# Designing a nanobody against IscX

A leucine on a helix of the Fe-S cluster assembly protein IscX, from Anaerolineae, lies at the heart of the site explored here.

Target sequence: MSHQPDCEPLTWEGTHALALALHEAHPQVNLDEVSLEQLRQWVLALPCFVDDPALAHEGLLMAVLREWLEIVLEEAVSR

Starting nanobody: QVQLQESGGGLVQAGGSLRLSCAASGTISRIGVAGWYRQAPGKERELVAGILSTGVTLYADSVKSRFTISRDNAKNTVYLQMNSLKPEDTAVYYCAADLEDDPGEFYWGQGTQVTVSS

Predicted starting complex, target first:
């Protein structure tokens, strides 16, 4: 039985929450340079990620990347 | 000095089409992340569409299926094809983009007016 996480658990279905966590972990990323494989590796490295790595399919990764793009573009408006 | 310039706006009847262009100048760096935004009188500026050079795109629900964002890296230009235009699409349209050599530093164009009459 694993210990409780120090933070909200992250799963593949929570694409917006994943994108927020990725943005906080990689605030200076150039999204044009992020491959889906790099994205997968970064999701798996998130401290609060608790889902099965084998469940990641291209559609989920694209949805996460799209959510991340939205965050970056909305921040451009707020500055 | 880096500049973004929008063009292609104008007056069009409902149901019509327009193509907006946003060209980057004053740099040899390629456009990185880019987006189109719009602001109607009395409203906040809102994201309309976004694009990565890899072809990943995103659209606001209000324009999905009617608008298409695209880019031509050789011309360092981003486009917004707007079809089936409605009076509620009337706004000043702005492009914003960062450059590949300085991610996160966004430049803004001065805007182009789109007016859709009923």
């Amino acid at each position: 039985m694993s210990h409780q996480p120090d933070c909200e658990p992250l799963t593949w279905e929570g694409t917006h929450a994943l994108a927020l966590a990725l943005h906080e972990a990689h605030p200076q990323v150039n999204l044009d340079e992020v491959s889906l494989e790099q994205l997968r590796q970064w999701v798996l490295a998130l401290p609060c990620f608790v889902d099965d790595p084998a469940l990641a399919h291209e559609g989920l990764l694209m949805a996460v990347l799209r959510e991340w793009l939205e965050i970056v573009l909305e921040e451009a408006v707020s500055r | 000095q880096v500049q973004l310039q929008e063009s292609g706006g104008g007056l069009v009847q409902a149901g019509g089409s327009l193509r907006l262009s946003c060209a980057a100048s004053g740099t040899i760096s390629r456009i990185g992340v880019a987006g189109w935004y719009r602001q109607a009188p009395g409203k906040e500026r809102e994201l309309v569409a976004g694009i990565l050079s890899t072809g990943v795109t995103l659209y606001a629900d209000s324009v999905k299926s009617r608008f298409t964002i695209s880019r031509d890296n050789a011309k360092n230009t981003v486009y917004l094809q707007m079809n089936s235009l409605k009076p509620e699409d009337t706004a000043v349209y702005y492009c914003a983009a960062d450059l590949e050599d300085d991610p996160g530093e966004f430049y803004w164009g001065q805007g182009t007016q789109v007016t859709v009459s009923s």

Numbering is sequential along each chain, not an antibody scheme. That leucine is the target's Leu73, and the nanobody surrounds it with Val33, Tyr37, Leu47 and Phe106. CDR2 reaches the target's Met62, Leu65, Leu69 and Glu70 along the helix, and Asp32 in a neighbouring loop.

All structures and outcomes are computed, and no experiment supports them. Each candidate is compared with the parent, the best design so far. Swaps are always in the nanobody.

## 1. G35L/G104W

What happens when glycines in CDR1 and CDR3 become bulky?

Prediction: The candidate is a much poorer predicted binder and is dropped. In the parent, Gly35 grazes the target's Leu73, and the backbone of Gly104 hydrogen-bonds to its Arg79. The candidate has no reliable placement. Crowding is plausible, but either swap could cause it.

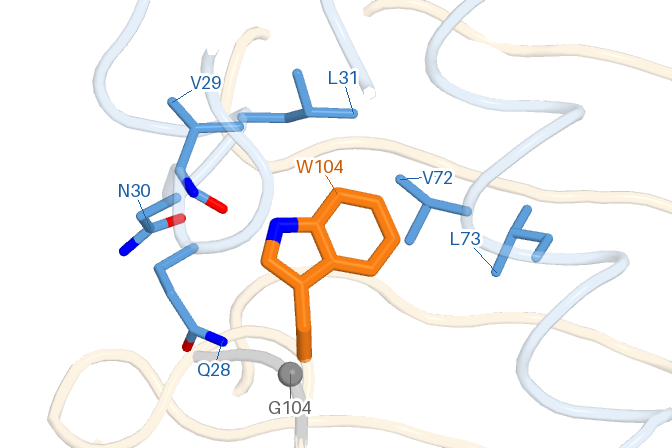
G104W laid onto the parent's pose near the target's Val29, Asn30 and Val72, with the old side chain gray, the new one orange and target residues blue. Here and below, any dashes link polar atoms that lie close in one sampled model; only those that persist from model to model count as bonds in the text.

## 2. F106L

Can leucine replace phenylalanine in CDR3?

Prediction: This gives a poorer predicted binder, so Phe106 stays. Its ring covers the target's Val72, Leu73 and Ala76, whereas leucine reaches only Ala76. The nanobody's Trp108 also loses the target's Val77, although Val56 gains its Arg66. The smaller side chain apparently leaves too much of this hydrophobic patch uncovered.

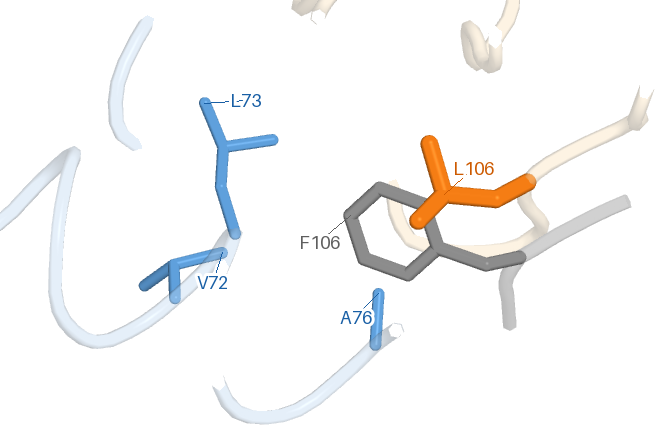
F106L beside the target's Val72, Leu73 and Ala76.

## 3. I31P/G50E

How does a CDR1 proline fare with a CDR2 glutamate?

Prediction: A far poorer predicted binder results, and neither swap is kept. The parent's Ile31 just brushes the target's Asp32, and Gly50 lies close to its Leu69 and Leu73. The candidate cannot be positioned with confidence. Glutamate may force a charge against those leucines, or proline may distort CDR1.

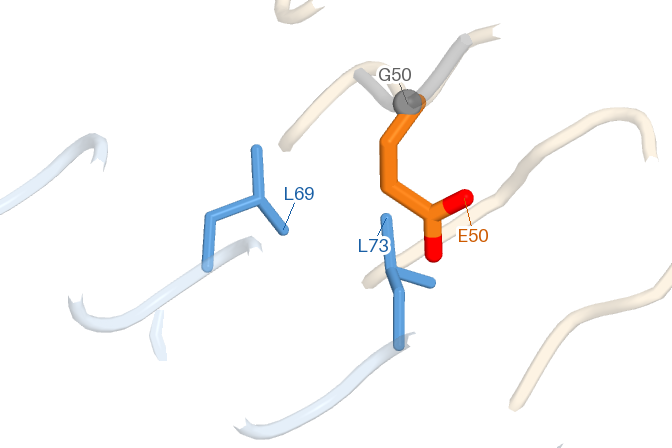
G50E laid onto the parent's pose by the target's Leu69 and Leu73.

## 4. G35I

What does isoleucine alone do at this CDR1 position?

Prediction: It makes a much poorer predicted binder and is discarded. Glycine's light touch on the target's Leu73 gives way to an uncertain binding arrangement. Isoleucine would suit a leucine neighbour chemically, so the likely problem is lack of room.

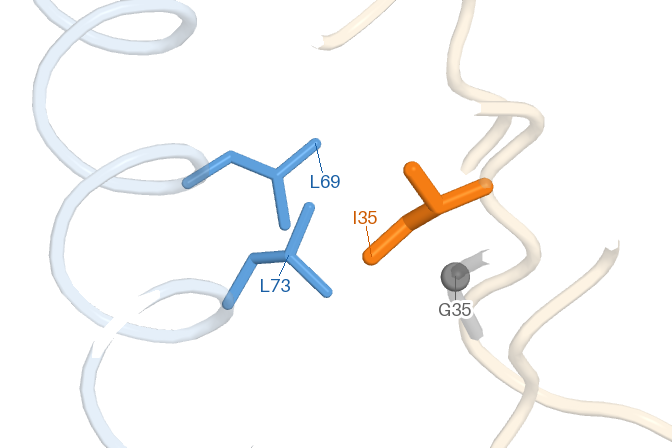
G35I near the target's Leu69 and Leu73.

## 5. V56I/L58E

What follows from a larger hydrophobe and an acid in CDR2?

Prediction: The pair yields a poorer predicted binder, and the parent stands. Ile56 keeps valine's contact with the target's Met62 and adds its Leu65. Glu58, however, gives up leucine's packing against the target's Leu69 and Glu70 and puts a like charge near Glu70. The nanobody's Thr57 also loses its backbone hydrogen bond to the target's Arg66. Repulsion may contribute, though neither swap is isolated.

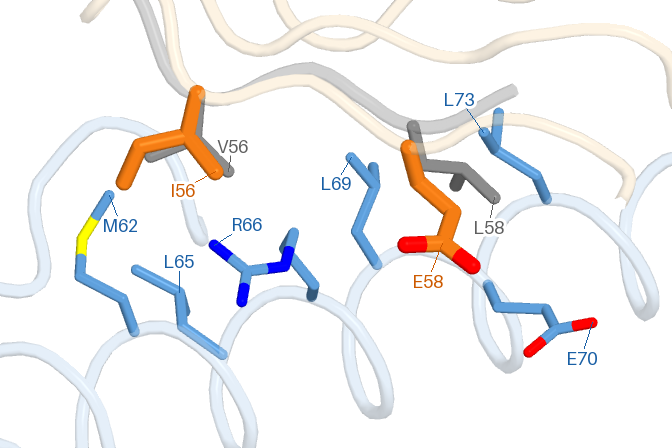
V56I/L58E along the target's Met62, Leu65, Leu69 and Glu70.

## 6. I51L/S53H

How do leucine and histidine fare in CDR2?

Prediction: The candidate is a comparable predicted binder and does not replace the parent. Leu51, like isoleucine, only skims the target's Leu69. His53 retains serine's backbone and side-chain hydrogen bonds to the target's Asp32 and also rests against it. Preserving those bonds fits the unchanged result.

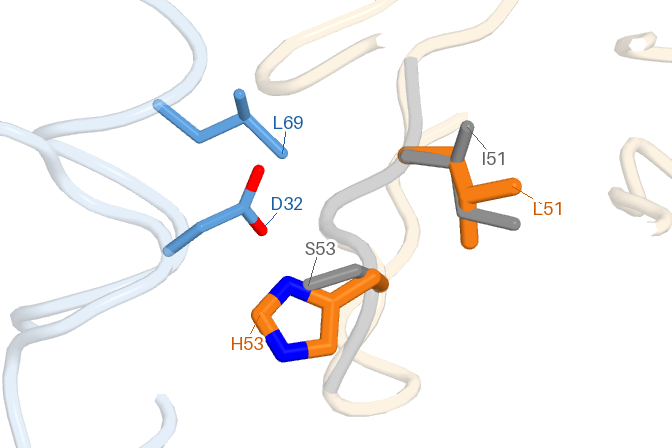
I51L/S53H with the target's Asp32 and Leu69.

## 7. V56I/F106W

What if hydrophobes in CDR2 and CDR3 both grow?

Prediction: This is a poorer predicted binder and is set aside. Trp106 covers the target's Val72, Leu73 and Ala76 as phenylalanine does, but the pose shifts, and Ile56 trades the target's Met62 for its Leu36 and Leu65. Despite new contacts elsewhere, the nanobody's Val33 loses the target's Leu73, while Tyr37 loses both its hydrogen bond to that residue's backbone and its contact with the target's Val77. Extra bulk at either position may unseat the central contacts.

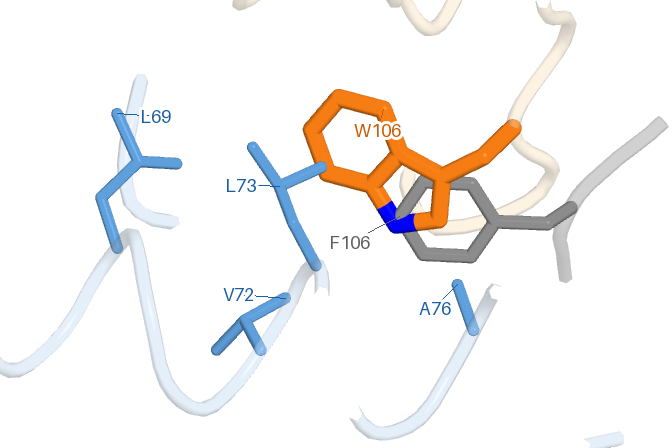
F106W beside the target's Leu69, Val72, Leu73 and Ala76.

## 8. G104Q

What does glutamine do in place of this CDR3 glycine?

Prediction: It makes a better predicted binder, which becomes the parent. Glycine offers only a backbone hydrogen bond to the target's Arg79. Gln104 keeps it, bonds to Arg79 through its side chain too, lies against the target's Val72, and hydrogen-bonds to the backbone of its Pro27 and Val29. A long side chain with an amide tip seems well suited to bridging helix and loop.

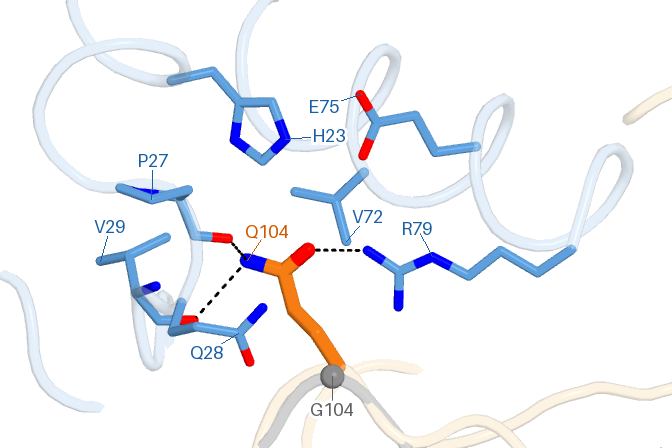
G104Q among the target's Pro27, Val29, Val72 and Arg79.

## 9. I31V/G35R

How does CDR1 respond to valine and arginine?

Prediction: The outcome is a much poorer predicted binder, and both swaps are dropped. The parent's Ile31 and Gly35 make only glancing contact with the target's Asp32 and Leu73, respectively, yet the candidate finds no dependable pose. Arginine is the likelier cause, since isoleucine at position 35 is disruptive by itself.

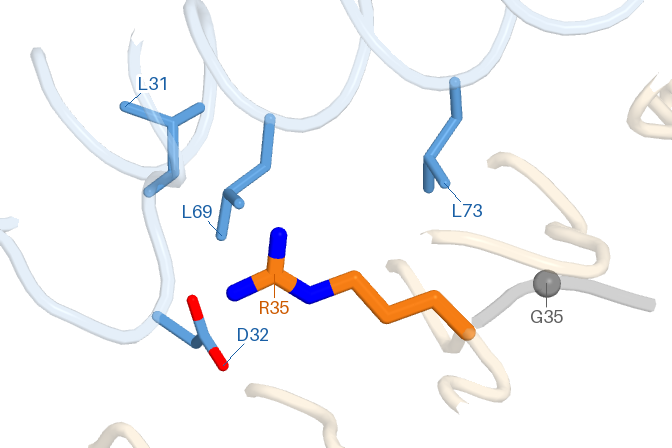
G35R near the target's Leu31, Asp32, Leu69 and Leu73.

## 10. G50S/I51S

What comes of adjacent serines in CDR2?

Prediction: They make a far poorer predicted binder and are not retained. Ser50 presses on the target's Leu73, which glycine only grazes, while Ser51 loses isoleucine's faint contact with its Leu69. The nanobody's Leu47 also leaves the target's Glu74. These modest changes do not explain so large a drop.

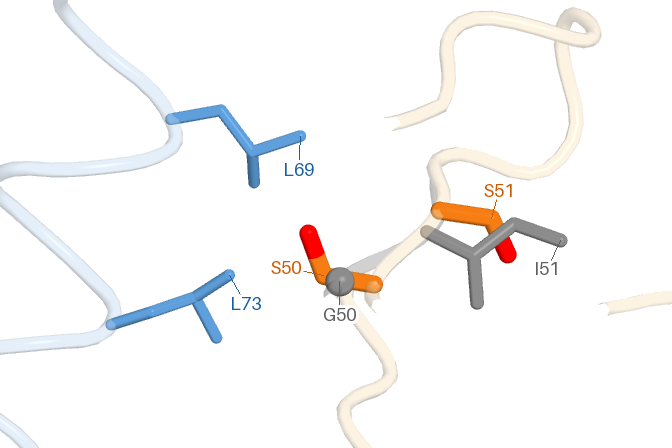
G50S/I51S by the target's Leu69 and Leu73.

## 11. G35D/P103L

What about aspartate in CDR1 with leucine in CDR3?

Prediction: The parent stays, as this is a much poorer predicted binder. Gly35 ordinarily sits near the target's Leu73 and Pro103 rests on its Asn30, but the candidate's placement is unresolved. Aspartate may add both bulk and charge to a tight hydrophobic spot. The effect of losing proline cannot be separated.

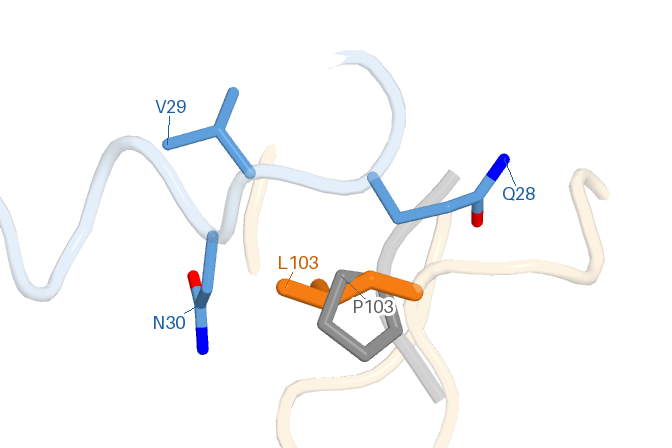
P103L laid onto the parent's pose beside the target's Gln28, Val29 and Asn30.

## 12. S53R/E100V

What happens when CDR2 gains a base and CDR3 loses an acid?

Prediction: A better predicted binder emerges, and both swaps carry forward. Arg53 keeps the backbone hydrogen bond to the target's Asp32 and replaces serine's side-chain bond with packing. Glu100 holds a like charge near Asp32 and makes a backbone hydrogen bond to the target's Asn30; Val100 merely brushes Asn30. The nanobody's Leu58 loses a contact with the target's Arg66. A friendlier charge balance around Asp32 may outweigh these losses, although no salt bridge appears and the credit cannot be divided.

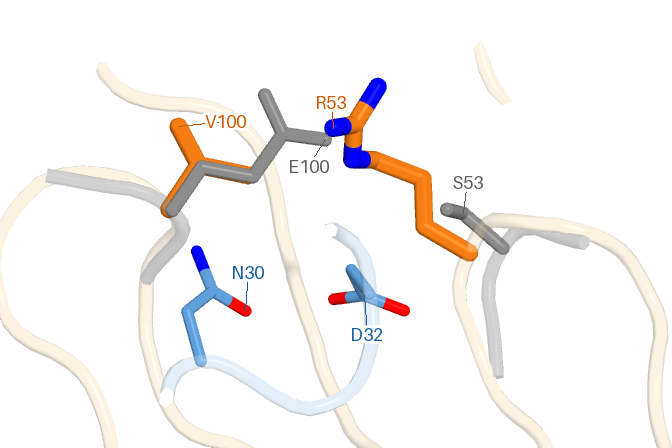
S53R/E100V with the target's Asn30 and Asp32.

## 13. R53Y/F106N

How does a CDR2 tyrosine combine with a CDR3 asparagine?

Prediction: Together they give a much poorer predicted binder and are discarded. Tyr53 engages the target's Asp32 as arginine does. Asn106 abandons the target's Val72, Leu73 and Ala76 and scarcely reaches its Arg79. The nanobody's Gln104 also loses its hold on the target's Pro27, Val29 and Val72. Removing phenylalanine probably matters most, as F106L suggests, and the ring may help position Gln104.

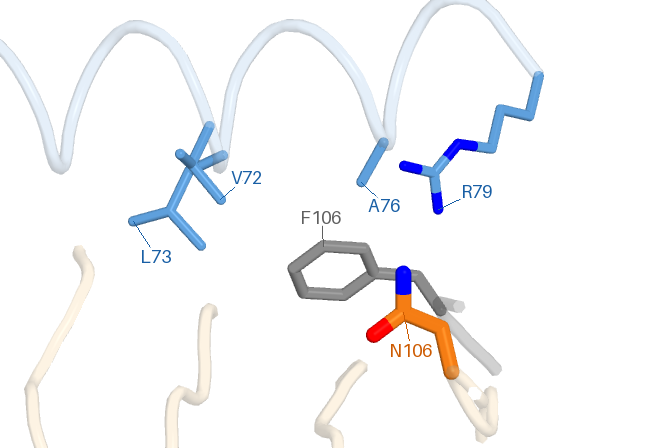
F106N near the target's Val72, Leu73, Ala76 and Arg79.

## 14. I31L/L58I

What if isoleucine and leucine trade places between CDR1 and CDR2?

Prediction: This candidate is a better predicted binder and takes over as parent. The nanobody's position 31 has no steady target contact before or after. Ile58 keeps leucine's contacts with the target's Leu69 and Glu70 and adds its Arg66. The branched shape may fit the helix more closely, though an indirect effect of I31L remains possible.

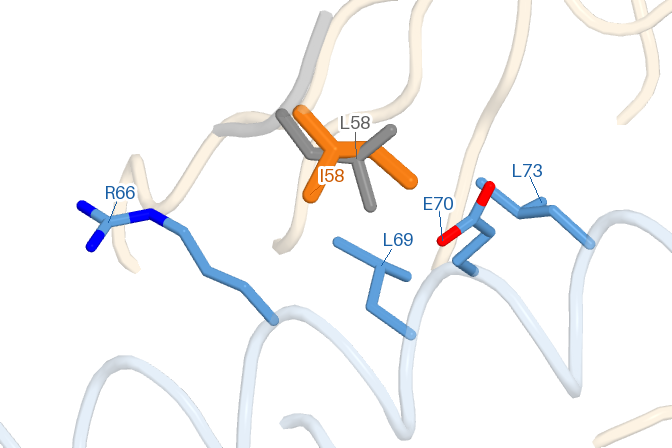
L58I against the target's Arg66, Leu69, Glu70 and Leu73.

## 15. V56D/I58R

What do opposite charges do in CDR2?

Prediction: They produce a far poorer predicted binder, so the parent is kept. Asp56 still meets the target's Met62, now placing a charge against a nonpolar side chain. Arg58 forms salt bridges with the target's Glu67 and Glu70 and still touches its Arg66, but loses isoleucine's contact with its Leu69. The nanobody's Thr57 loses its backbone bond to Arg66. The salt bridges apparently cannot repay the pair's combined losses.

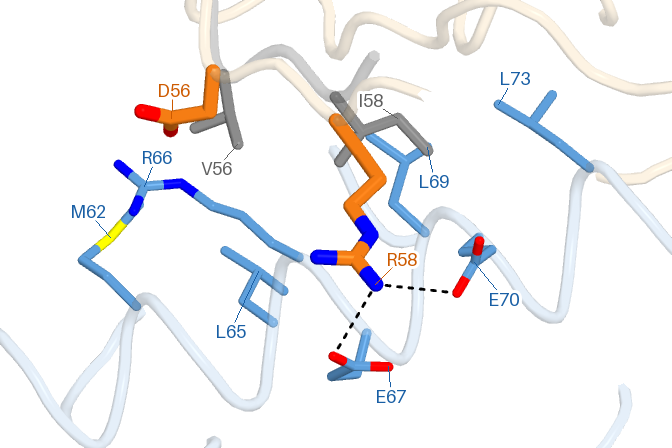
V56D/I58R along the target's Met62, Arg66, Glu67, Leu69 and Glu70.

## 16. G32N/G50R

What if glycines in CDR1 and CDR2 become asparagine and arginine?

Prediction: The result is a much poorer predicted binder, and neither swap is adopted. The parent's Gly32 lightly touches the target's Asp32, and Gly50 its Leu69 and Leu73. No trustworthy complex emerges for the candidate. Arginine may not fit against the leucines, though asparagine could also disturb CDR1.

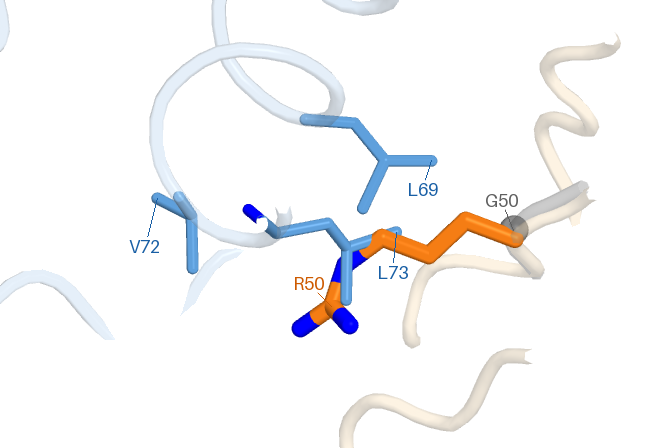
G50R laid onto the parent's pose by the target's Leu69, Val72 and Leu73.

## What does this target want from a binder?

The best design is candidate 14, carrying I31L/S53R/L58I/E100V/G104Q. It is a far better predicted binder than the start, with a confidently modelled interface.

Final sequence: QVQLQESGGGLVQAGGSLRLSCAASGTISRLGVAGWYRQAPGKERELVAGILRTGVTIYADSVKSRFTISRDNAKNTVYLQMNSLKPEDTAVYYCAADLVDDPQEFYWGQGTQVTVSS

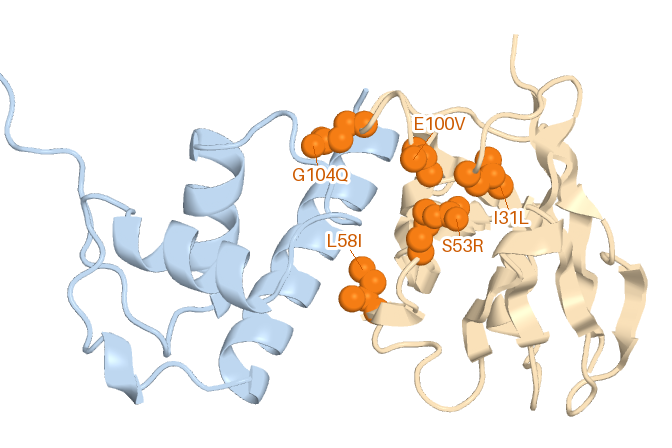
The final complex, with the target pale blue, the nanobody pale orange and side chains that differ from the start as orange spheres.

The predictions favor hydrophobic cover along the target's helix. The nanobody's Val33, Tyr37, Leu47 and Phe106 enclose the target's Leu73, with Tyr37 bonding to its backbone, while Trp108 covers the target's Ala76 and Val77. Phenylalanine is the best residue tried at 106. In CDR2, Leu52, Val56 and Ile58 give aliphatic contact from the target's Met62 to Glu70, and Thr57 adds a backbone bond to its Arg66.

Toward the target's loop, the predictions favor glutamine at the nanobody's position 104, bonding to the backbone of the target's Pro27 and Val29. Near the target's Asp32, they favor Arg53 together with an uncharged residue at 100.

They disfavor shrinking Phe106, putting charges at 56 or 58, and replacing Gly35 or Gly50. Only F106L and G35I are tested alone, so the other warnings rest on paired swaps. Still, every candidate that replaces either glycine is a far poorer predicted binder, suggesting that the helix needs this space to sit close.